Computed binder designs for the flagellar chaperone FliS

The target is FliS, a flagellar secretion chaperone from Bacillota: MISNNPYGQYKENTVYTASSEELTLMLYNGLVKFLMQAQIALNENNIEKSNTAIIKAQNIVAEFRGTLDMNYEIAEQLDLLYDYMYRQLLEANIKKDVSIVEEVLVMAKELRNTWEQAMKIARQKNKTAKSG
The starting binder, a 93-residue minibinder and the first template, is: NELLEIIFEFAAQFVEKSKEELKERLREAGDDDEEAEEIYKEVQEEAEFDIRNLREYLREEYDDDEEVIDEAIEVAVNLFRLLLRAAYAELRQ

This is the structural model for those sequences.
């Protein structure tokens, strides 16, 4: 009965049955969390914790790049943005420069907010608008 | 979602157009960071105005609640702004 886990039947579970859109939002939340941890660690001059947090943030950015559907024109632009964020985080880690982490953190929060707005629109279905 | 797909496509197209305009106008600024920032803001604001004008096109193409159309435009503007910021930073390197 549990073999093959029928994940499609449990859409209310955020970890195991999340849609690809909800998974993307969870990844943005993780990215923001690790960038905030990096900011805190850099401000404390904690090299080990800042290095760990930055690498975890970079891994999430790489995950976004790996999941892009390059058949869509916006994916090329998003890939360039993710590449920029990755390179900035590498520089921040080399230089231990909190200001670069802060720039990437702002970008991550704005991306998250934009995705939340887009998912809200997707759930409203754009063809119901005539009467309402 | 068709509305989301079209606004994402428009956002990408506006980024490409604005990047080309930035490349040309930033040559005039050279190393002047203040002039470059003014050029960046002018290009951004002009493009955001043009994106918001898509509202009339979207109304003709989609059977839509005006509120949903306005939300879609804001997604396009926000995404454009993010993508252009990264492009501008790269052009100034």
């Amino acid at each position: 009965m549990i073999s093959n886990n029928p994940y499609g039947q449990y859409k209310e579970n955020t970890v195991y049955t999340a849609s690809s859109e909800e998974l993307t939002l969870m990844l943005y939340n993780g990215l923001v969390k690790f960038l905030m941890q990096a900011q805190i660690a850099l401000n404390e001059n904690n090299i080990e914790k800042s290095n760990t947090a930055i690498i975890k943030a970079q891994n999430i950015v790489a995950e976004f790049r790996g999941t892009l559907d390059m058949n869509y024109e916006i994916a090329e632009q998003l890939d360039l943005l993710y590449d920029y964020m990755y390179r900035q985080l590498l520089e921040a880690n080399i230089k231990k420069d909190v200001s670069i982490v802060e720039e990437v953190l702002v970008m991550a929060k704005e991306l998250r907010n934009t995705w939340e707005q887009a998912m809200k629109i997707a759930r409203q279905k754009n063809k119901t608008a005539k009467s309402g | 979602n068709e509305l989301l797909e079209i606004i994402f496509e428009f956002a990408a197209q506006f980024v490409e157009k604005s990047k080309e305009e930035l490349k040309e106008r930033l040559r005039e600024a050279g190393d002047d960071d203040e002039e470059a920032e003014e050029i960046y803001k002018e290009v951004q604001e002009e493009a955001e105005f043009d994106i918001r004008n898509l509202r009339e096109y979207l109304r003709e193409e989609y059977d839509d609640d005006e509120e949903v159309i306005d939300e879609a435009i804001e997604v396009a503007v926000n995404l454009f702004r993010l993508l252009l910021r990264a492009a501008y930073a790269e052009l100034r390197q």

Every structure and every outcome below is a model's computed opinion of the interface, not a measurement from the bench.

1. Trial 1 makes two replacements in a binder loop, D64→S and D65→V. In the template, neither aspartate has a lasting contact with the target. The outcome is no predicted change, and the template stays as it is. S64 still finds no partner, and V65 only grazes the target's T128. Swapping two acids for a small polar residue and a small greasy one probably matters little where the loop hardly meets the target.

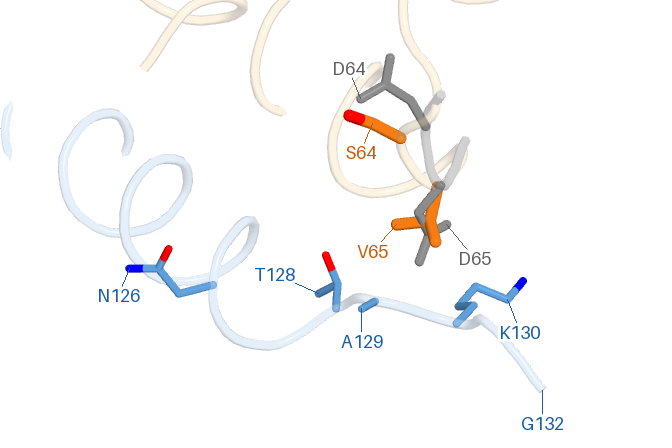
Close-up of D64→S and D65→V, with the old side chains in gray, the new ones in orange and the target's N126, T128, A129, K130 and G132 in blue. The close-ups each come from a single predicted structure, whose polar contacts are dashed; some don't hold up in repeat predictions, and the text doesn't count them.

2. Trial 2 turns to helix 3 of the binder, with the replacement L82→K. The leucine lies against the target's M107, E110 and L111, a mostly greasy patch with one acid at its side. The model returns a large predicted loss, so L82 stays in the template. K82 does form a salt bridge with the target's E110 and still touches L111, but contact with M107 is gone. The likely reason is that one new charge pair does not repay putting a charged group where a greasy one was buried.

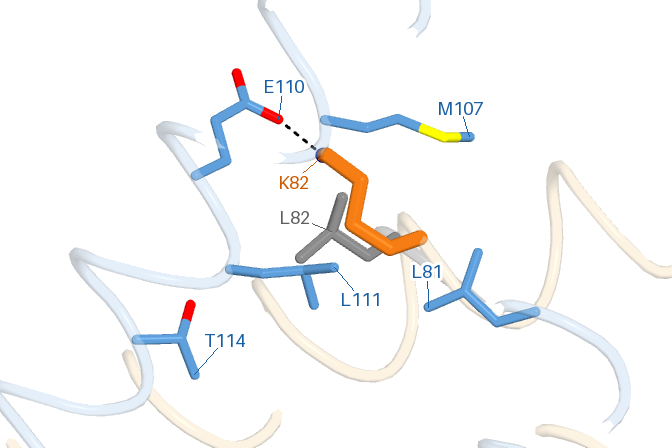
Close-up of L82→K with the target's L81, M107, E110, L111 and T114.

3. Trial 3 makes the replacement Y62→A, in a loop of the binder. The tyrosine has no steady partner on the target. There is no predicted change, and the template keeps Y62. The alanine has no steady partner either. Losing a large aromatic ring probably costs little at the interface when the ring was not part of it.

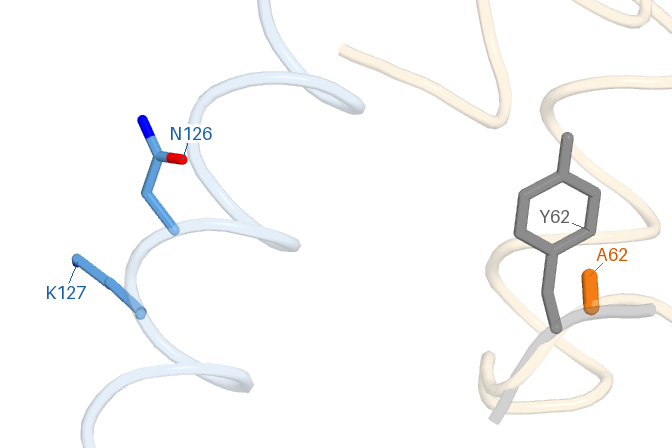
Close-up of Y62→A with the target's N126 and K127.

4. Trial 4 pairs L3→Q, in helix 1 of the binder, with D63→Q, in the loop. Neither old residue holds a steady contact with the target. Together they bring a predicted loss, and both are dropped. Q3 now rests against the target's K125, while Q63 touches nothing lasting. A contact has been gained, not lost, so the contacts do not explain the result, and the pair cannot show which replacement is responsible.

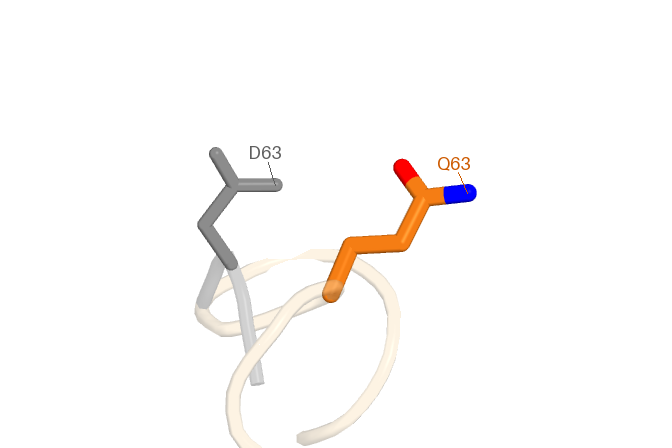
Close-up of D63→Q, with the old binder laid onto the new pose and no target residue near enough to be drawn.

5. Trial 5 makes the replacement E5→Y in helix 1. The glutamate only brushes the target's own tyrosine, Y72. The verdict is no predicted change, and E5 remains in the template. Y5 makes a fuller contact with that same Y72. Two aromatic side chains can sit well together, but at this spot the extra contact seems to add nothing the model values, perhaps because it lies at the edge.

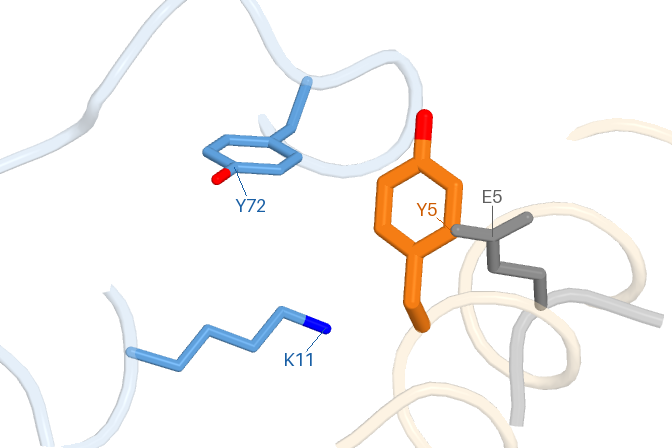
Close-up of E5→Y with the target's K11 and Y72.

6. Trial 6 combines N1→V, at the very start of the binder, with L3→S, in helix 1. N1 lightly touches the target's I121, A122, K125 and N126; L3 has no steady contact. This is a predicted loss, and neither replacement is kept. V1 settles against K125, and S3 finds no partner. A small greasy residue beside a lysine, and a polar one in place of leucine, may both suit this end poorly, but the trial does not separate them.

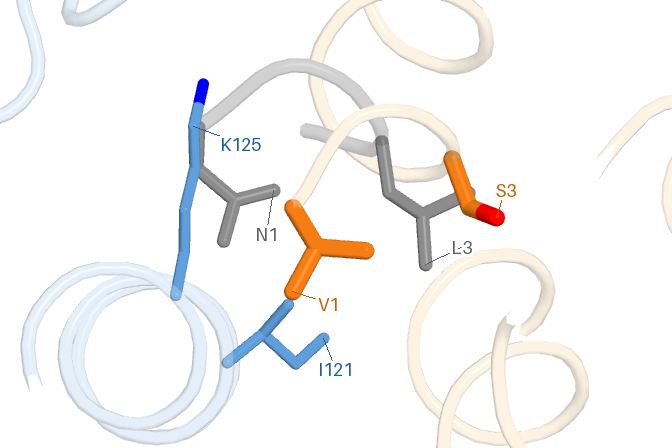
Close-up of N1→V and L3→S, with the old binder laid onto the new pose, and the target's I121 and K125.

7. Trial 7 makes one replacement in helix 3, A89→K. The alanine sits against the target's Y84. Here the model sees a predicted gain, and K89 is carried forward in a new template. The lysine keeps the contact with Y84. Elsewhere, the binder's E16 now also lies against the target's Q77, and L82 reaches L81. A plausible reason is size: lysine's long chain can cover more of an aromatic ring than alanine can, while its charged end stays in water.

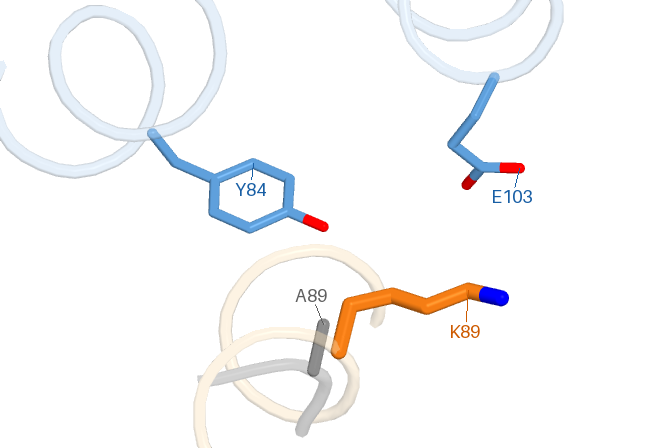
Close-up of A89→K with the target's Y84 and E103.

8. Trial 8 makes two replacements, K19→L in helix 1 and L83→M in helix 3. K19 lightly touches the target's Q77 and L80, while L83 nestles among Q77, L78 and L81. The pair gives a predicted loss and is set aside. L19 has no steady contact; M83 keeps Q77 and picks up I74, but leaves L78 and L81. The binder's E16 also loses its hydrogen bond to Q77. The weaker hold on the greasy L78 and L81 may be part of the cost, though the two replacements cannot be told apart.

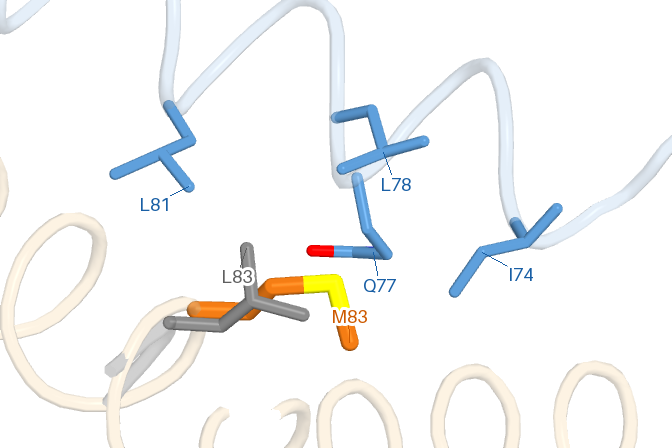
Close-up of L83→M with the target's I74, Q77, L78 and L81.

9. Trial 9 changes two neighbors in helix 1, F8→R and E9→Q. F8 rests on the target's I74; E9 sits near the target's E73, two negative charges side by side. Out comes a large predicted loss, and the template keeps both old residues. R8 still touches I74, and Q9 has no steady contact. Nearby, the binder's V75 lets go of the target's A118. Arginine's charge probably suits greasy I74 less well than phenylalanine's ring does. Easing the clash of like charges at position 9 does not rescue the pair, whose separate effects stay unknown.

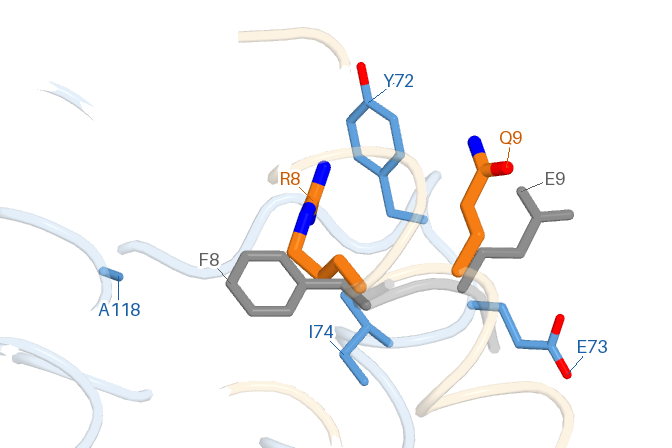
Close-up of F8→R and E9→Q with the target's Y72, E73, I74 and A118.

10. Trial 10 makes the replacement A12→Y in helix 1. The alanine fits against the target's E73 and I74. The result is a predicted loss, and A12 stays. Y12 in fact touches more: E73, I74 and Q77, with a backbone hydrogen bond to Q77 as well. But the binder's F8 loses I74, and L82 loses L81. The bulky ring probably needs more room than this close spot offers, so its own contacts come at its neighbors' expense.

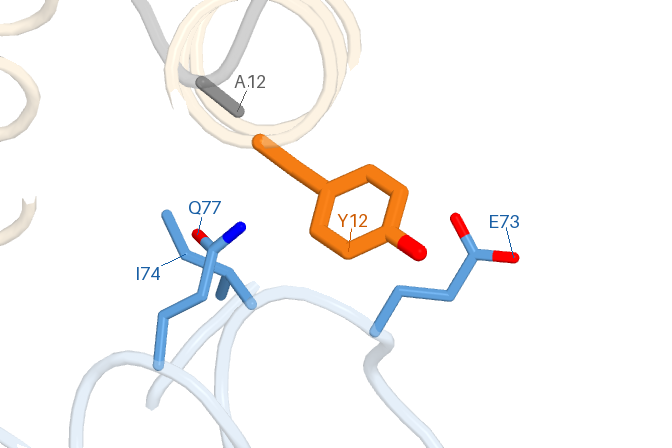
Close-up of A12→Y with the target's E73, I74 and Q77.

11. Trial 11 joins L3→M in helix 1 with A72→Y in helix 3. Both old residues only graze the target's I121. The pair earns a predicted loss and goes no further. The binder's new Y72 lies fully against I121, and M3 lightly touches K125. Meanwhile the binder's L4 gives up both I121 and A122. One reading is that the large tyrosine crowds L4 off the greasy patch, though M3 may also contribute.

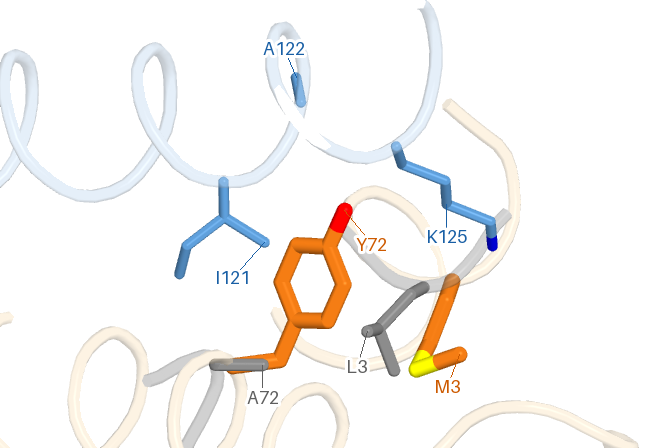
Close-up of L3→M and A72→Y with the target's I121, A122 and K125.

12. Trial 12 takes N1→Y, at the start of the chain, together with A72→I in helix 3. N1 lies against the target's K125, and A72 grazes I121. The model answers with a large predicted loss, and the template is unchanged. Y1 touches I121 and K125, and I72 also reaches I121. Yet the binder's D64 loses K125, and A86 loses Y84. Added bulk around I121 may disturb how the binder sits, but the pair does not say which residue does it.

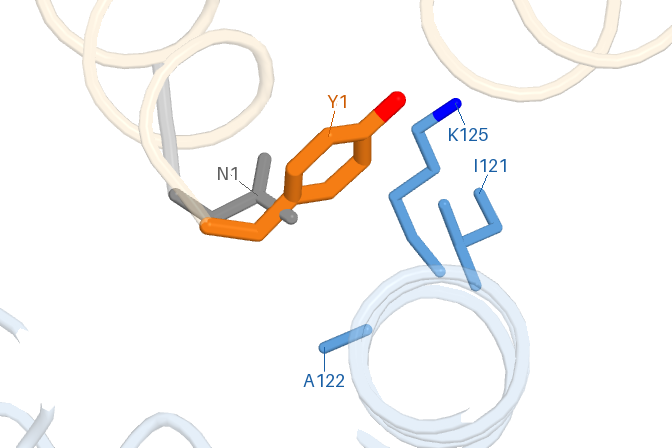
Close-up of N1→Y with the target's I121, A122 and K125.

13. Trial 13 makes the replacement E71→A in helix 3. The glutamate forms a salt bridge with the target's K120 and lies against I121. There is no predicted change, and E71 remains. A71 keeps the contact with I121 but has no charge to offer K120. The salt bridge seems to be worth little here, perhaps because water serves both charges nearly as well once they part.

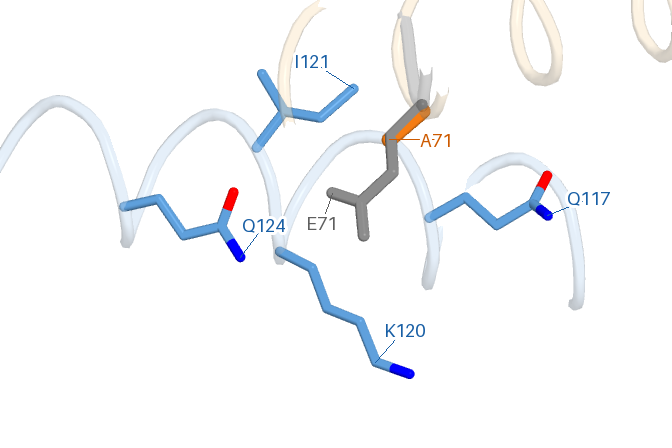
Close-up of E71→A with the target's Q117, K120, I121 and Q124.

14. Trial 14 makes two replacements in helix 3, L82→I and E90→D. L82 touches the target's L81, M107, E110 and L111; E90 forms a salt bridge with R87. The pair yields a predicted gain, and both are carried forward in a new template. I82 keeps L81, E110 and L111 without M107. D90 keeps the salt bridge and also touches Y84. Each replacement preserves the character of the old side chain, greasy at 82 and acidic at 90, which may be why both are accepted. Which one brings the gain is not settled.

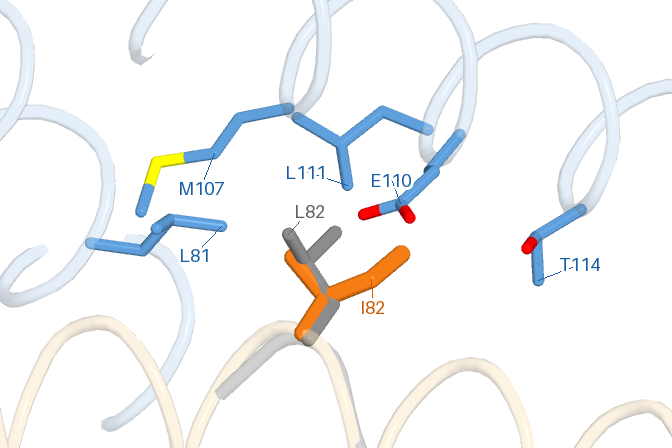
Close-up of L82→I with the target's L81, M107, E110, L111 and T114.

15. Trial 15 makes the replacement Y88→F in helix 3. The tyrosine has no steady contact with the target. It leads to no predicted change, and Y88 stays in the template. F88 has no steady contact either. Two contacts elsewhere fade, D63 with the target's K130 and R85 with E110. Removing one hydroxyl that faces no target residue would be expected to matter little.

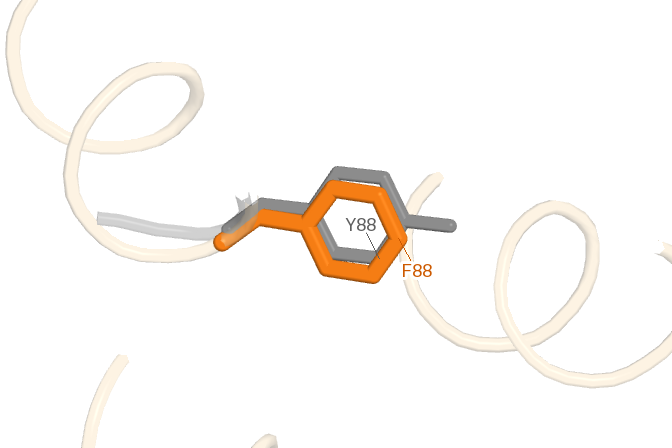
Close-up of Y88→F, with no target residue near enough to be drawn.

16. Trial 16 makes the replacement K41→E in helix 2. The lysine has no steady contact with the target. Even this reversal of charge produces no predicted change, and the template keeps K41. E41 touches nothing on the target, though L3 loses K125, D63 loses K130, and R85 loses its salt bridge with E110. Position 41 is probably too far from the target for its charge to count.

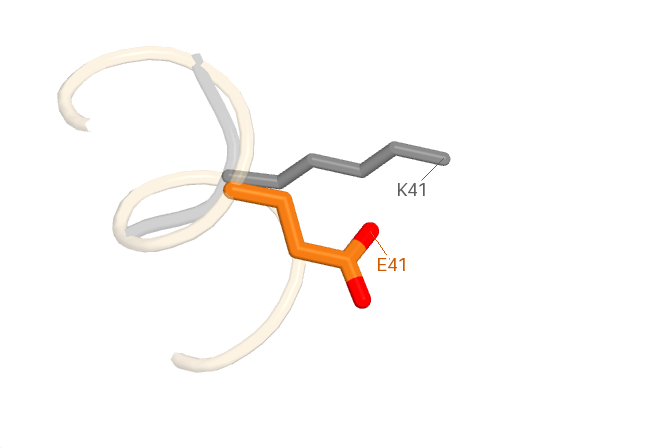
Close-up of K41→E, with no target residue near enough to be drawn.

The best design overall is therefore the template set in trial 14. It carries A89→K, L82→I and E90→D, and is predicted to be better than the starting binder: NELLEIIFEFAAQFVEKSKEELKERLREAGDDDEEAEEIYKEVQEEAEFDIRNLREYLREEYDDDEEVIDEAIEVAVNLFRILLRAAYKDLRQ

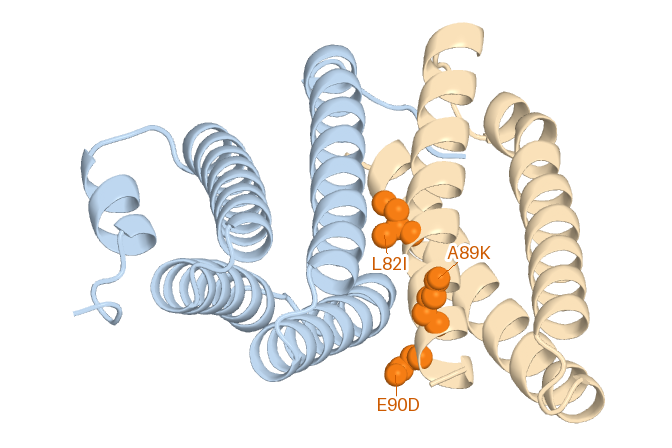
The whole final complex, target in pale blue and binder in pale orange, with the side chains that differ from the start as orange spheres.

What does this target want from a binder? The predictions favor two helices, 1 and 3, that lay greasy side chains on its greasy patches. At position 82, facing L81, E110 and L111, leucine and isoleucine both serve, while lysine is strongly disfavored. Position 8 appears to want an aromatic ring on I74, and position 83 a leucine among Q77, L78 and L81, though both were tested only in pairs. L4 covers A118, I121 and A122 and was never replaced itself.

Size matters too. Position 12 favors a small residue, since tyrosine there costs more than its contacts return. Bulk at position 72 is best avoided, with the caution that it always came with a second replacement. Each change at position 3 also came in a losing pair, so leucine is the safer choice.

Near Y84 and R87, the predictions favor a lysine at 89 and an acid at 90. Charge pairs deserve no automatic trust, however: the one from E71 to K120 can go without a predicted cost, and the one K82 gains does not save it. Positions 41, 62 and 88 make no steady contact and tolerate the replacements tried, so they are poor places to look for better predicted binding.